The target is an EfeO-type cupredoxin-like domain-containing protein from the unclassified Parcubacteria group, and the sequence used here may be a single domain of it.

Target sequence: MVTALLVGGAVVFTKSDSPEKTLGEVYSATIVEGKQIIEIKANSGYSPRLISAKAGIPTTIKMETLNTFDCSASLVIPEISYQKFLKPTGTEEIEIPAEKAKGTMQGLCSMGMYSFQIEFI

The starting design is a 74-residue minibinder: NDESEEEKRERIRQLEKNLPRMQRSLRAMARRMREFLRRNGGGNSELLRLMYEAYRHQYRQYQEIQREYRELLQ

In silico complex, binder last:
Amino acid sequence: MVTALLVGGAVVFTKSDSPEKTLGEVYSATIVEGKQIIEIKANSGYSPRLISAKAGIPTTIKMETLNTFDCSASLVIPEISYQKFLKPTGTEEIEIPAEKAKGTMQGLCSMGMYSFQIEFI
Amino acid sequence: NDESEEEKRERIRQLEKNLPRMQRSLRAMARRMREFLRRNGGGNSELLRLMYEAYRHQYRQYQEIQREYRELLQ
């Protein structure tokens, strides 16, 4: 019992420190004053690529760019009919109303080369 | 003056870093569109329209920045 549970739990927690170039980080969204905040960096892809968030909470996605001159600046989020060219450097805030904060939401570049996924639970 | 010249040098350095990245990105996007066309046939997909718009947008940015760079080197 102790060995199996501790190893499984410890491995999961300590693995969060390891950089994985082929795998995105799992990120739990934060809630500030009743609003859920998800921060995503866009530069030759998206980071994090996998986000866990609470369902039914008004959500703001903050897309950060810094000298971003690739497909990741051409963002599409089909579930909310969002399509925009992000500025090469800056922050774009995308509002998701509480009633749309449900299920799986995918963001991708227009070329389908890069994507991220938000799971609202 | 000195502030204007320092700003110019900083912009030149920035463009020298960014132009090769933009060129590589345009080549990757062009490859992606060719692959999509091979799989899905010509020109009647909403996805292809989105891909083409993204390519054109970045190509215009590239042309503008390339022109700015050449002007700064005069």
């Amino acid at each position: 019992m102790v060995t199996a549970l501790l190893v499984g739990g410890a491995v999961v927690f300590t693995k969060s420190d390891s950089p994985e170039k082929t795998l995105g980080e799992v990120y739990s969204a934060t809630i500030v004053e009743g609003k859920q905040i998800i921060e995503i960096k866009a530069n030759s892809g998206y980071s994090p690529r996998l986000i866990s968030a609470k369902a039914g909470i008004p959500t703001t996605i903050k897309m950060e760019t810094l000298n971003t001159f690739d497909c990741s600046a051409s963002l599409v989020i089909p579930e909310i009919s969002y399509q925009k060219f992000l500025k090469p450097t800056g922050t774009e805030e995308i509002e998701i109303p509480a009633e749309k904060a449900k299920g799986t939401m995918q963001g991708l570049c227009s070329m389908g080369m890069y994507s991220f996924q938000i799971e609202f639970i | 003056n000195d502030e204007s010249e320092e700003e110019k040098r900083e912009r030149i350095r920035q463009l020298e870093k960014n132009l090769p990245r933009m060129q590589r990105s345009l080549r990757a996007m062009a490859r992606r569109m060719r692959e999509f066309l091979r799989r899905n046939g010509g020109g009647n997909s909403e996805l292809l329209r989105l891909m083409y718009e993204a390519y054109r947008h970045q190509y215009r940015q590239y042309q503008e920045i390339q022109r700015e760079y050449r002007e700064l080197l005069q």

The site consists mostly of target loops, which supply N67, F69, D70, P88 and the stretch from S110 to M113. Beside them lie the helical residue C71 and the strand residues S74, Q83 and F85. The binder meets this surface with two helices.

All structures and binding effects described here are computed estimates, and none has been tested by experiment. Each design is made from the current lead, initially the starting design, and compared with it. Replacements are always in the binder.

## Design 1

What follows from R21->L + A28->I + M51->L?

Prediction: The combination is strongly disfavored by the calculation. In the lead, R21 and A28 on the first helix only graze the target, at N67 and F69 and at M113 respectively, while M51 on the second helix rests against target M111. The new design has no reliable placement. Branched side chains may fit these spaces poorly, but no single replacement can be blamed.

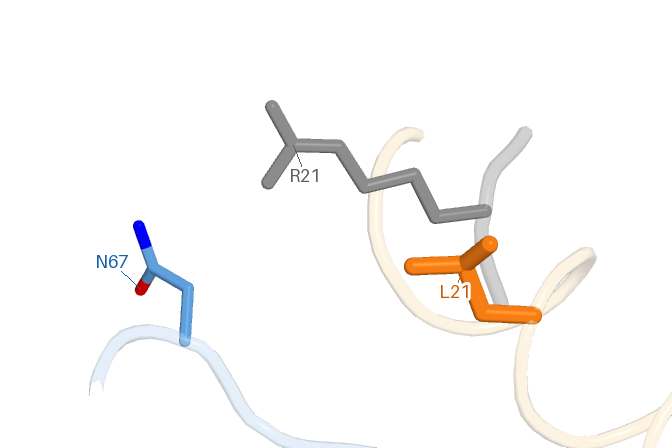
R21->L is shown with target N67, with the old side chain in gray, the new one in orange and the target in blue. Only one of the repeated predictions is pictured each time, with dashes for its possible hydrogen bonds; the text counts only contacts that most of the models share.

## Design 2

Does Q74->N, at the binder's C-terminus, matter?

Prediction: It is predicted to be tolerated, leaving the lead in place. Neither amide makes lasting contact with the target, so shortening the side chain probably gives up nothing.

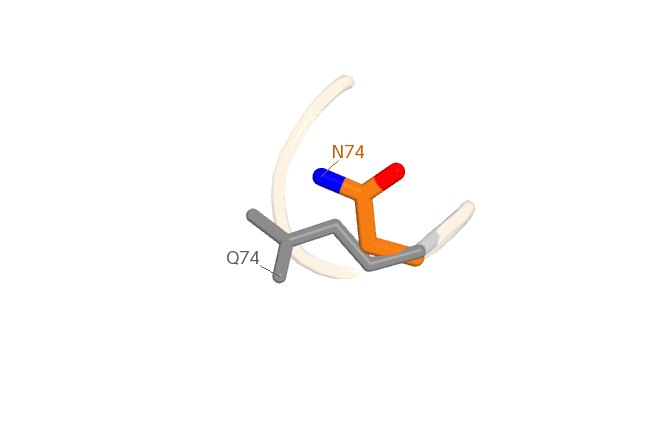
Q74->N is shown with the old binder overlaid on the new pose and no target residue close enough to draw.

## Design 3

How does M22->Y fare on the first helix?

Prediction: The calculation strongly disfavors it. Both side chains lie against target F69, so the contacts alone do not explain the loss. Flexible methionine may mold to that ring in a way that rigid, hydroxyl-bearing tyrosine cannot.

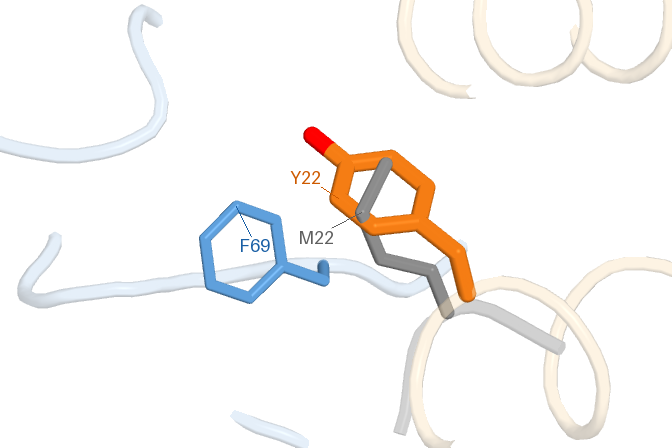
M22->Y is shown with target F69.

## Design 4

What is the effect of Q58->Y on the second helix?

Prediction: It is predicted to be damaging. Q58 hydrogen-bonds to the backbone of target F69 and leans on D70. Tyrosine spreads across target F69, D70, C71, A73 and S74, bonding instead to the backbones of D70 and S74. Binder M29 also reaches target D70, and binder A54 reaches F85. Broader contact is no gain here, perhaps because the large ring disturbs how the helices settle.

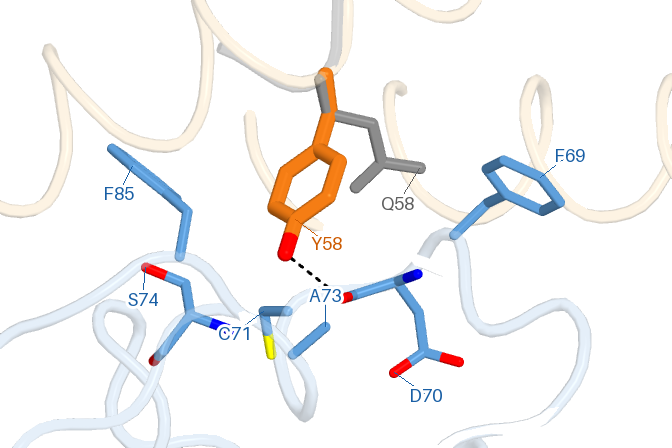
Q58->Y is shown with target F69, D70, C71, A73, S74 and F85.

## Design 5

What happens with Q61->H, one helical turn farther along?

Prediction: This replacement is disfavored by the calculation. Q61 only brushes target F69 and P88, whereas histidine settles against P88. Binder R21 and S25 gain hydrogen bonds to the backbones of target N67 and F69, but binder I65 loses contact with F69. The lost nonpolar packing may outweigh those gains.

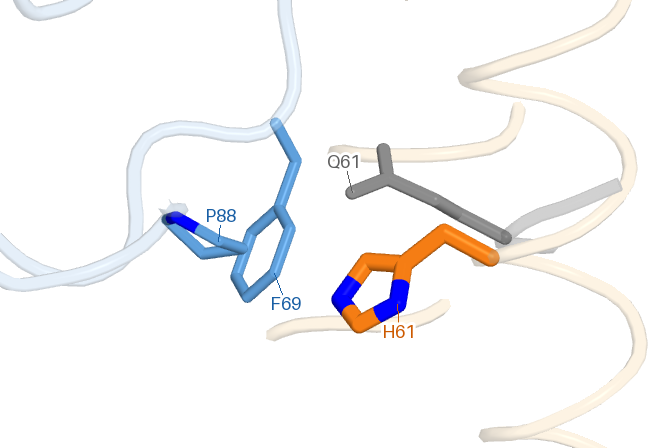
Q61->H is shown with target F69 and P88.

## Design 6

What does L47->Q do near the start of the second helix?

Prediction: It is predicted to be advantageous, and this design becomes the current lead. Leucine has no persistent target contact, while glutamine hydrogen-bonds to the backbone of target S110. Its amide probably anchors this end of the helix by pairing with a polar group that leucine cannot satisfy.

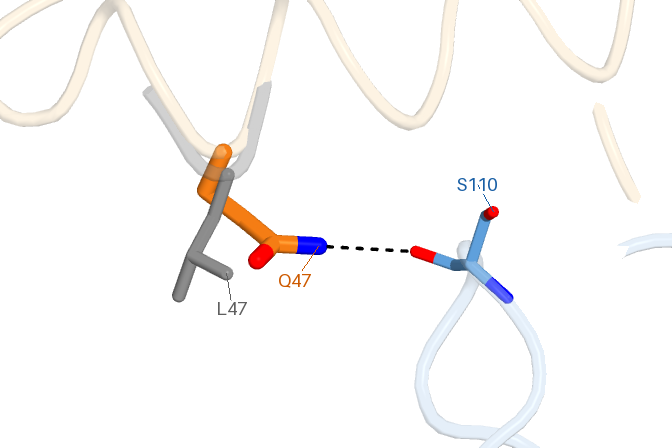
L47->Q is shown with target S110.

## Design 7

How does S25->Q + E53->D + Q61->R compare with the lead?

Prediction: The set is predicted to be severely damaging. Q25 keeps serine's contact with target D70 and adds a hydrogen bond to target Y114. D53 withdraws from target Q83 and still skims F85. R61 lies against target P88 and bonds to the backbone of L86. These added bonds do not explain the result; crowding by the longer side chains is possible, though none is tested alone.

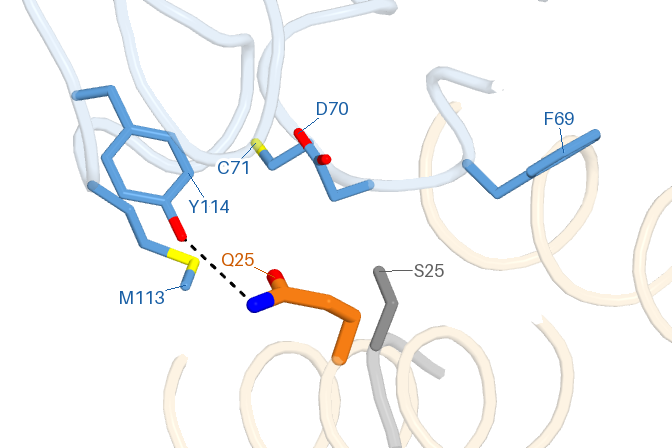
S25->Q is shown with target F69, D70, C71, M113 and Y114.

## Design 8

What about S25->D on its own?

Prediction: It is heavily disfavored by the calculation. Aspartate touches target D70 as serine does, but now two negative charges sit close together. Repulsion is a likely contributor, possibly on top of a general shortage of room for anything larger than serine.

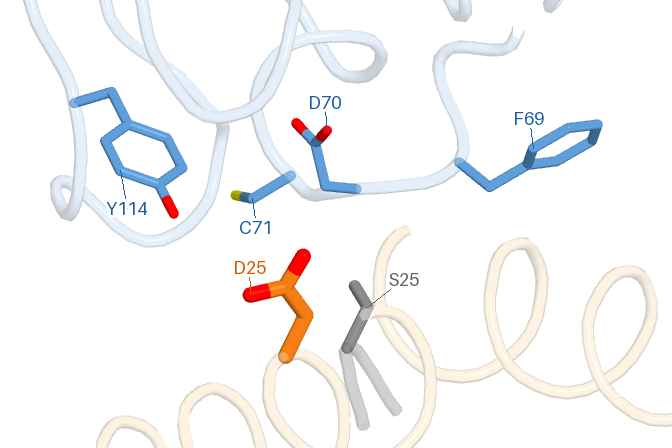
S25->D is shown with target F69, D70, C71 and Y114.

## Design 9

What comes of M33->I + R60->E + Q74->N?

Prediction: Together they are predicted to be tolerated, and the lead is unchanged. Isoleucine on the first helix preserves methionine's nonpolar contact with target M111. Positions 60 and 74 stay clear of the target, which may be why even a charge reversal passes with little effect.

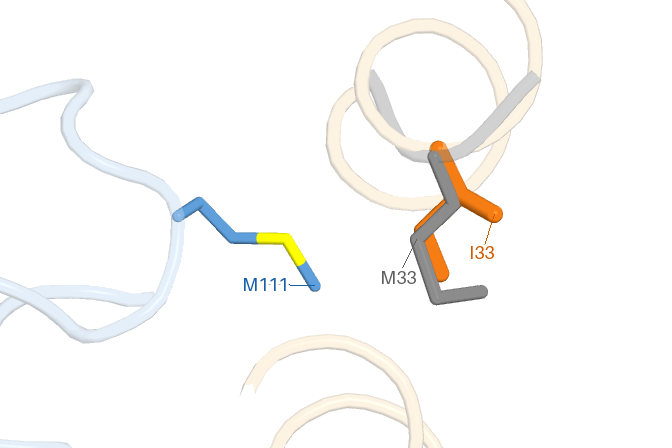
M33->I is shown with target M111.

## Design 10

How is R32->W + M51->I + A54->V received?

Prediction: The calculation disfavors it by a wide margin, and the binder's placement becomes uncertain. In the lead, R32 on the first helix hydrogen-bonds to the backbones of target M111 and G112 and lies along M111 and M113. M51 also meets M111, and A54 sits just off target S74, F85, S110 and M111. Tryptophan cannot reproduce arginine's spread of hydrogen-bond donors, and the branched residues may crowd the same loop, but these effects cannot be separated.

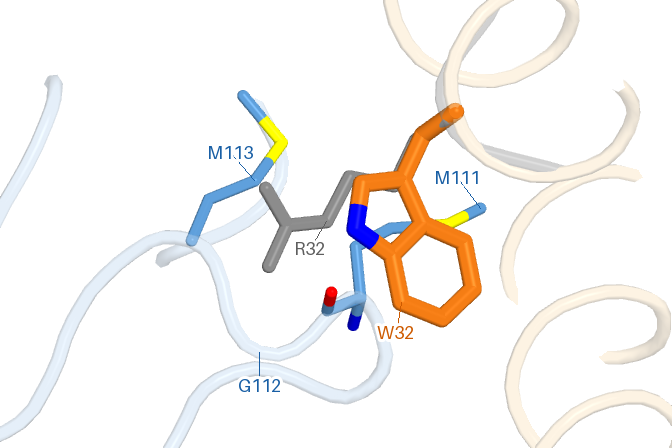
R32->W is overlaid on the earlier design's pose, with target M111, G112 and M113.

## Design 11

What results from Q58->K?

Prediction: It is predicted to be highly damaging, with no dependable pose. Lysine might seem a natural partner for target D70, but it replaces a neutral amide bonded to the backbone of target F69. Like tyrosine, it reaches farther than glutamine and may fit poorly here; burying its charge could add to the cost.

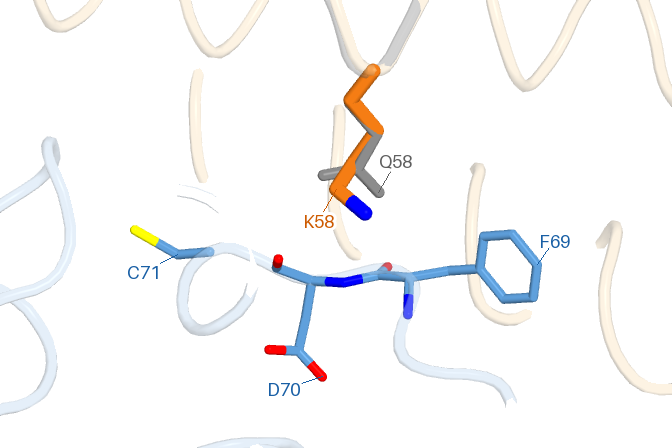
Q58->K is overlaid on the earlier design's pose, with target F69, D70 and C71.

## Design 12

Where does S25->H + R32->Q + L50->T leave the binder?

Prediction: This design is strongly disfavored by the calculation. H25 stays against target D70 and bonds to target S44. Q32 retains contact with target M111 and M113 and the backbone bond to M111, but loses the bond to G112. T50 touches target S110, where leucine touched Q83. Binder Q58 gains packing on target F69 as binder N18 loses it. A looser hold on the M111 loop and added bulk at position 25 could both contribute.

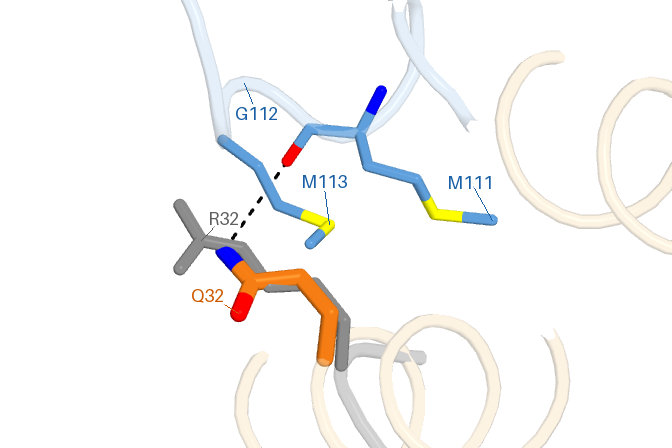
R32->Q is shown with target M111, G112 and M113.

## Design 13

What is the outcome of L15->I + N18->L + E53->D?

Prediction: The combination is favored by the calculation and becomes the current lead, retaining Q47. Position 15 remains away from the target, and D53 only skims target F85. At position 18 on the first helix, leucine replaces a polar amide against target F69. That better match to an aromatic ring is a plausible source of the gain, although it is not isolated.

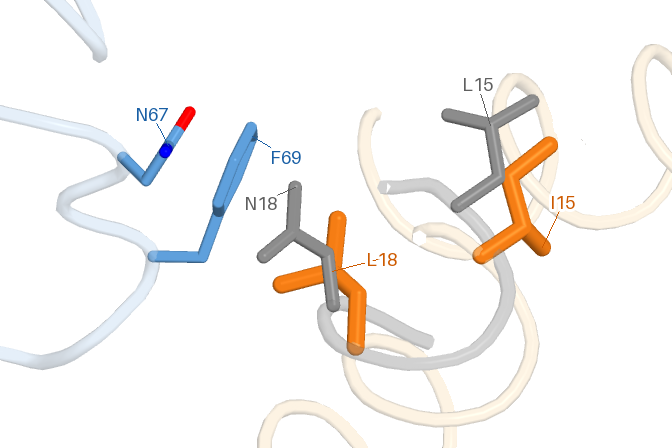
N18->L and L15->I are shown with target N67 and F69.

## Design 14

How does the second helix respond to L50->K + M51->F + D53->E?

Prediction: A large damaging effect is predicted, and no pose can be trusted. In the lead, L50 rests on target Q83 and M51 on target M111. Introducing a charge and a rigid ring side by side may spoil that packing. E53 merely restores the starting residue, making it a less likely cause.

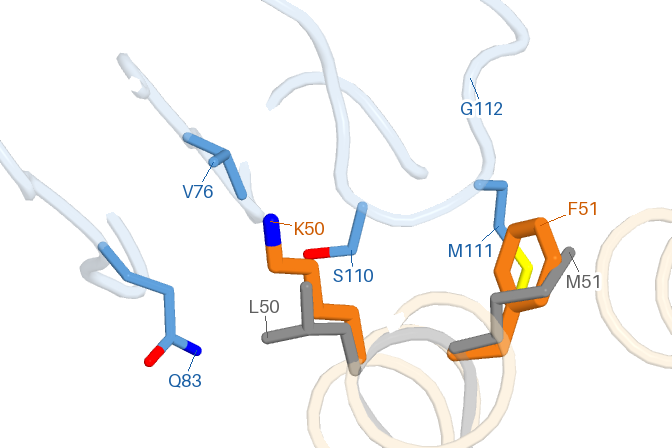
L50->K and M51->F are overlaid on the earlier design's pose, with target V76, Q83, S110, M111 and G112.

## Design 15

What does L18->I + D53->S + Q58->N change?

Prediction: The set is predicted to be tolerated and does not displace the lead. I18 keeps the contact with target F69 and also meets N67, while S53 remains at the fringe of target F85. N58 loses glutamine's backbone bond to F69 and only grazes target F69, D70 and S74. That bond therefore seems dispensable in this setting, unless the other replacements compensate. Shortening residue 58 may be easier than enlarging it.

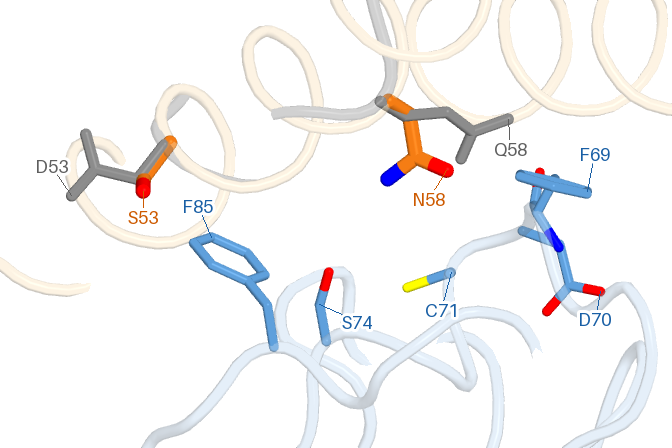
Q58->N and D53->S are shown with target F69, D70, C71, S74 and F85.

## Design 16

Is there an effect from Y62->F?

Prediction: The calculation is essentially indifferent, so the lead stands. Neither ring on the second helix engages the target consistently, and the hydroxyl appears to add little.

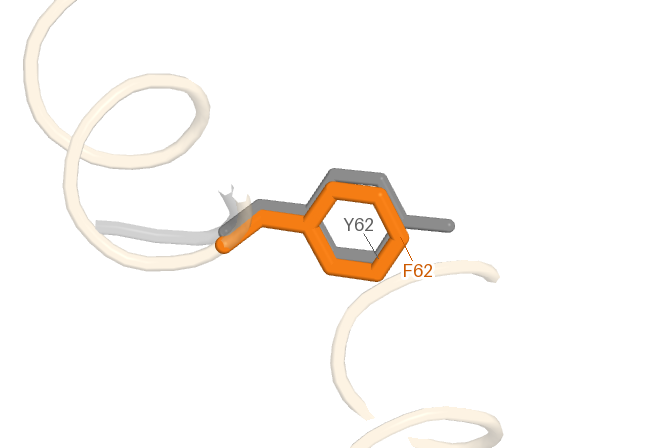
Y62->F is shown with no target residue close enough to draw.

## Design 17

What should be expected of R21->K + M29->Y + M51->Y?

Prediction: They are predicted to be severely damaging together. R21 in the lead hydrogen-bonds to the backbone of target N67, a link that lysine loses. Both tyrosines keep the methionines' contact with target M111; Y29 also touches target C71 and bonds to S110, and Y51 touches S110. Meanwhile, binder R32 loses its bond to target G112, and binder Q58 its packing on D70. The rings may push neighboring contacts out of position.

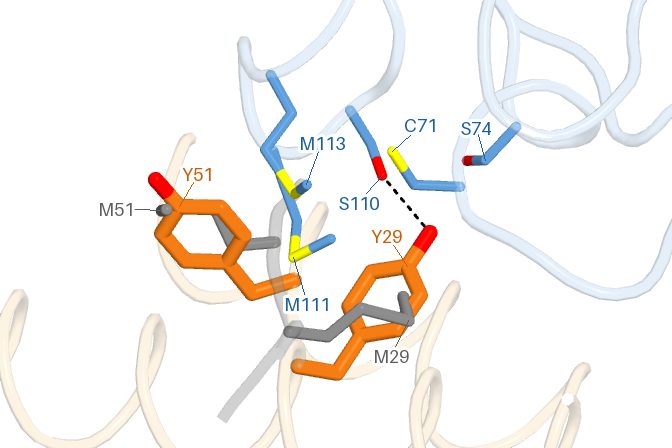
M29->Y and M51->Y are shown with target C71, S74, S110, M111 and M113.

## Design 18

How does A28->F + R32->Q + A54->L perform?

Prediction: It is sharply disfavored by the calculation, and the binding arrangement is left unresolved. The lead's alanines sit close to the target, A28 by M113 and A54 by S74, F85, S110 and M111. Their slight contacts may reflect tight clearance with little space to fill. The loss of arginine at position 32 offers another explanation.

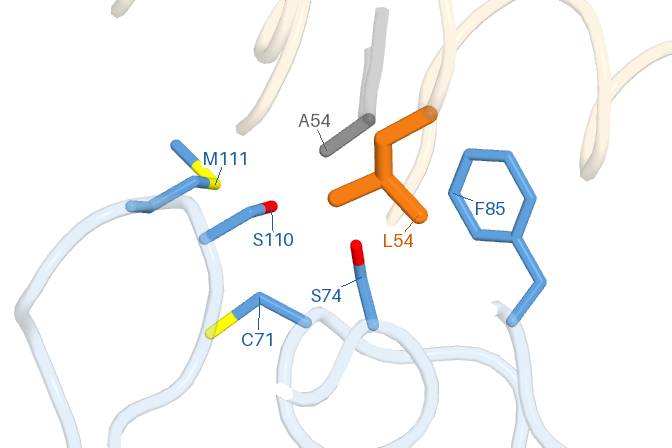
A54->L is overlaid on the earlier design's pose, with target C71, S74, F85, S110 and M111.

## Design 19

What does S4->T do near the binder's N-terminus?

Prediction: It is predicted to be tolerated, with no change of lead. Neither residue holds a contact with the target, so the extra methyl group probably has little bearing on the interface.

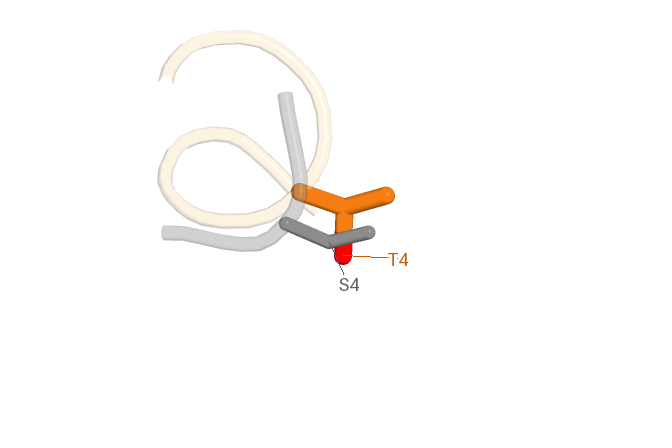
S4->T is shown with no target residue close enough to draw.

## What the target asks of a binder

Design 13 is the best overall, carrying L15->I + N18->L + L47->Q + E53->D. It is favored over the starting design by the calculation, and its interface is modeled with confidence.

Final sequence: NDESEEEKRERIRQIEKLLPRMQRSLRAMARRMREFLRRNGGGNSEQLRLMYDAYRHQYRQYQEIQREYRELLQ

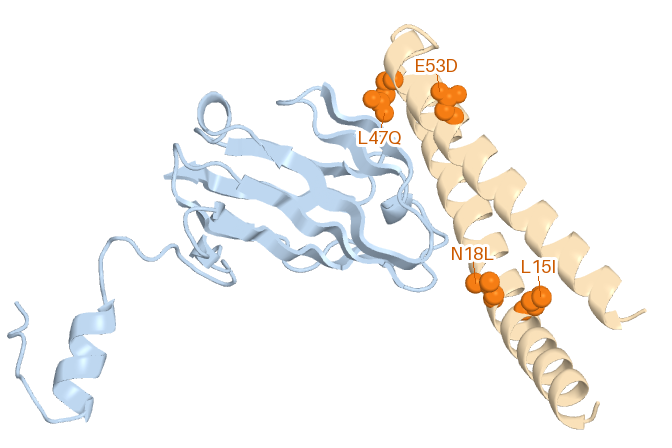
The whole final complex shows the target in pale blue, the binder in pale orange and the side chains that differ from the start as orange spheres.

The predictions favor nonpolar cover for target F69 and M111. At F69, this means leucine or possibly isoleucine at binder position 18 and methionine at 22, with Q58 and Q61 alongside. At M111, it means methionine at 29 and 51 and methionine or isoleucine at 33. Binder L50 and H57 extend the interface onto target Q83 and F85.

Around this packing, the favored design bonds to the target's backbone: binder R21 to N67, R32 to M111 and G112, Q47 to S110, and Q58 to F69. Glutamine at 47 is the only replacement predicted to be advantageous on its own. Position 58 appears to suit a modest, neutral amide, and position 25 a small, uncharged residue beside target D70.

The predictions argue against aspartate at 25, tyrosine at 22, tyrosine or lysine at 58, and histidine at 61. They also suggest keeping A28, R32, M51 and A54, though that evidence comes only from combined replacements. Binder positions 4, 60, 62 and 74 accept the changes tried with little effect. Within the interface, larger side chains that add contacts are repeatedly disfavored, so a close fit appears to matter more than a wider footprint.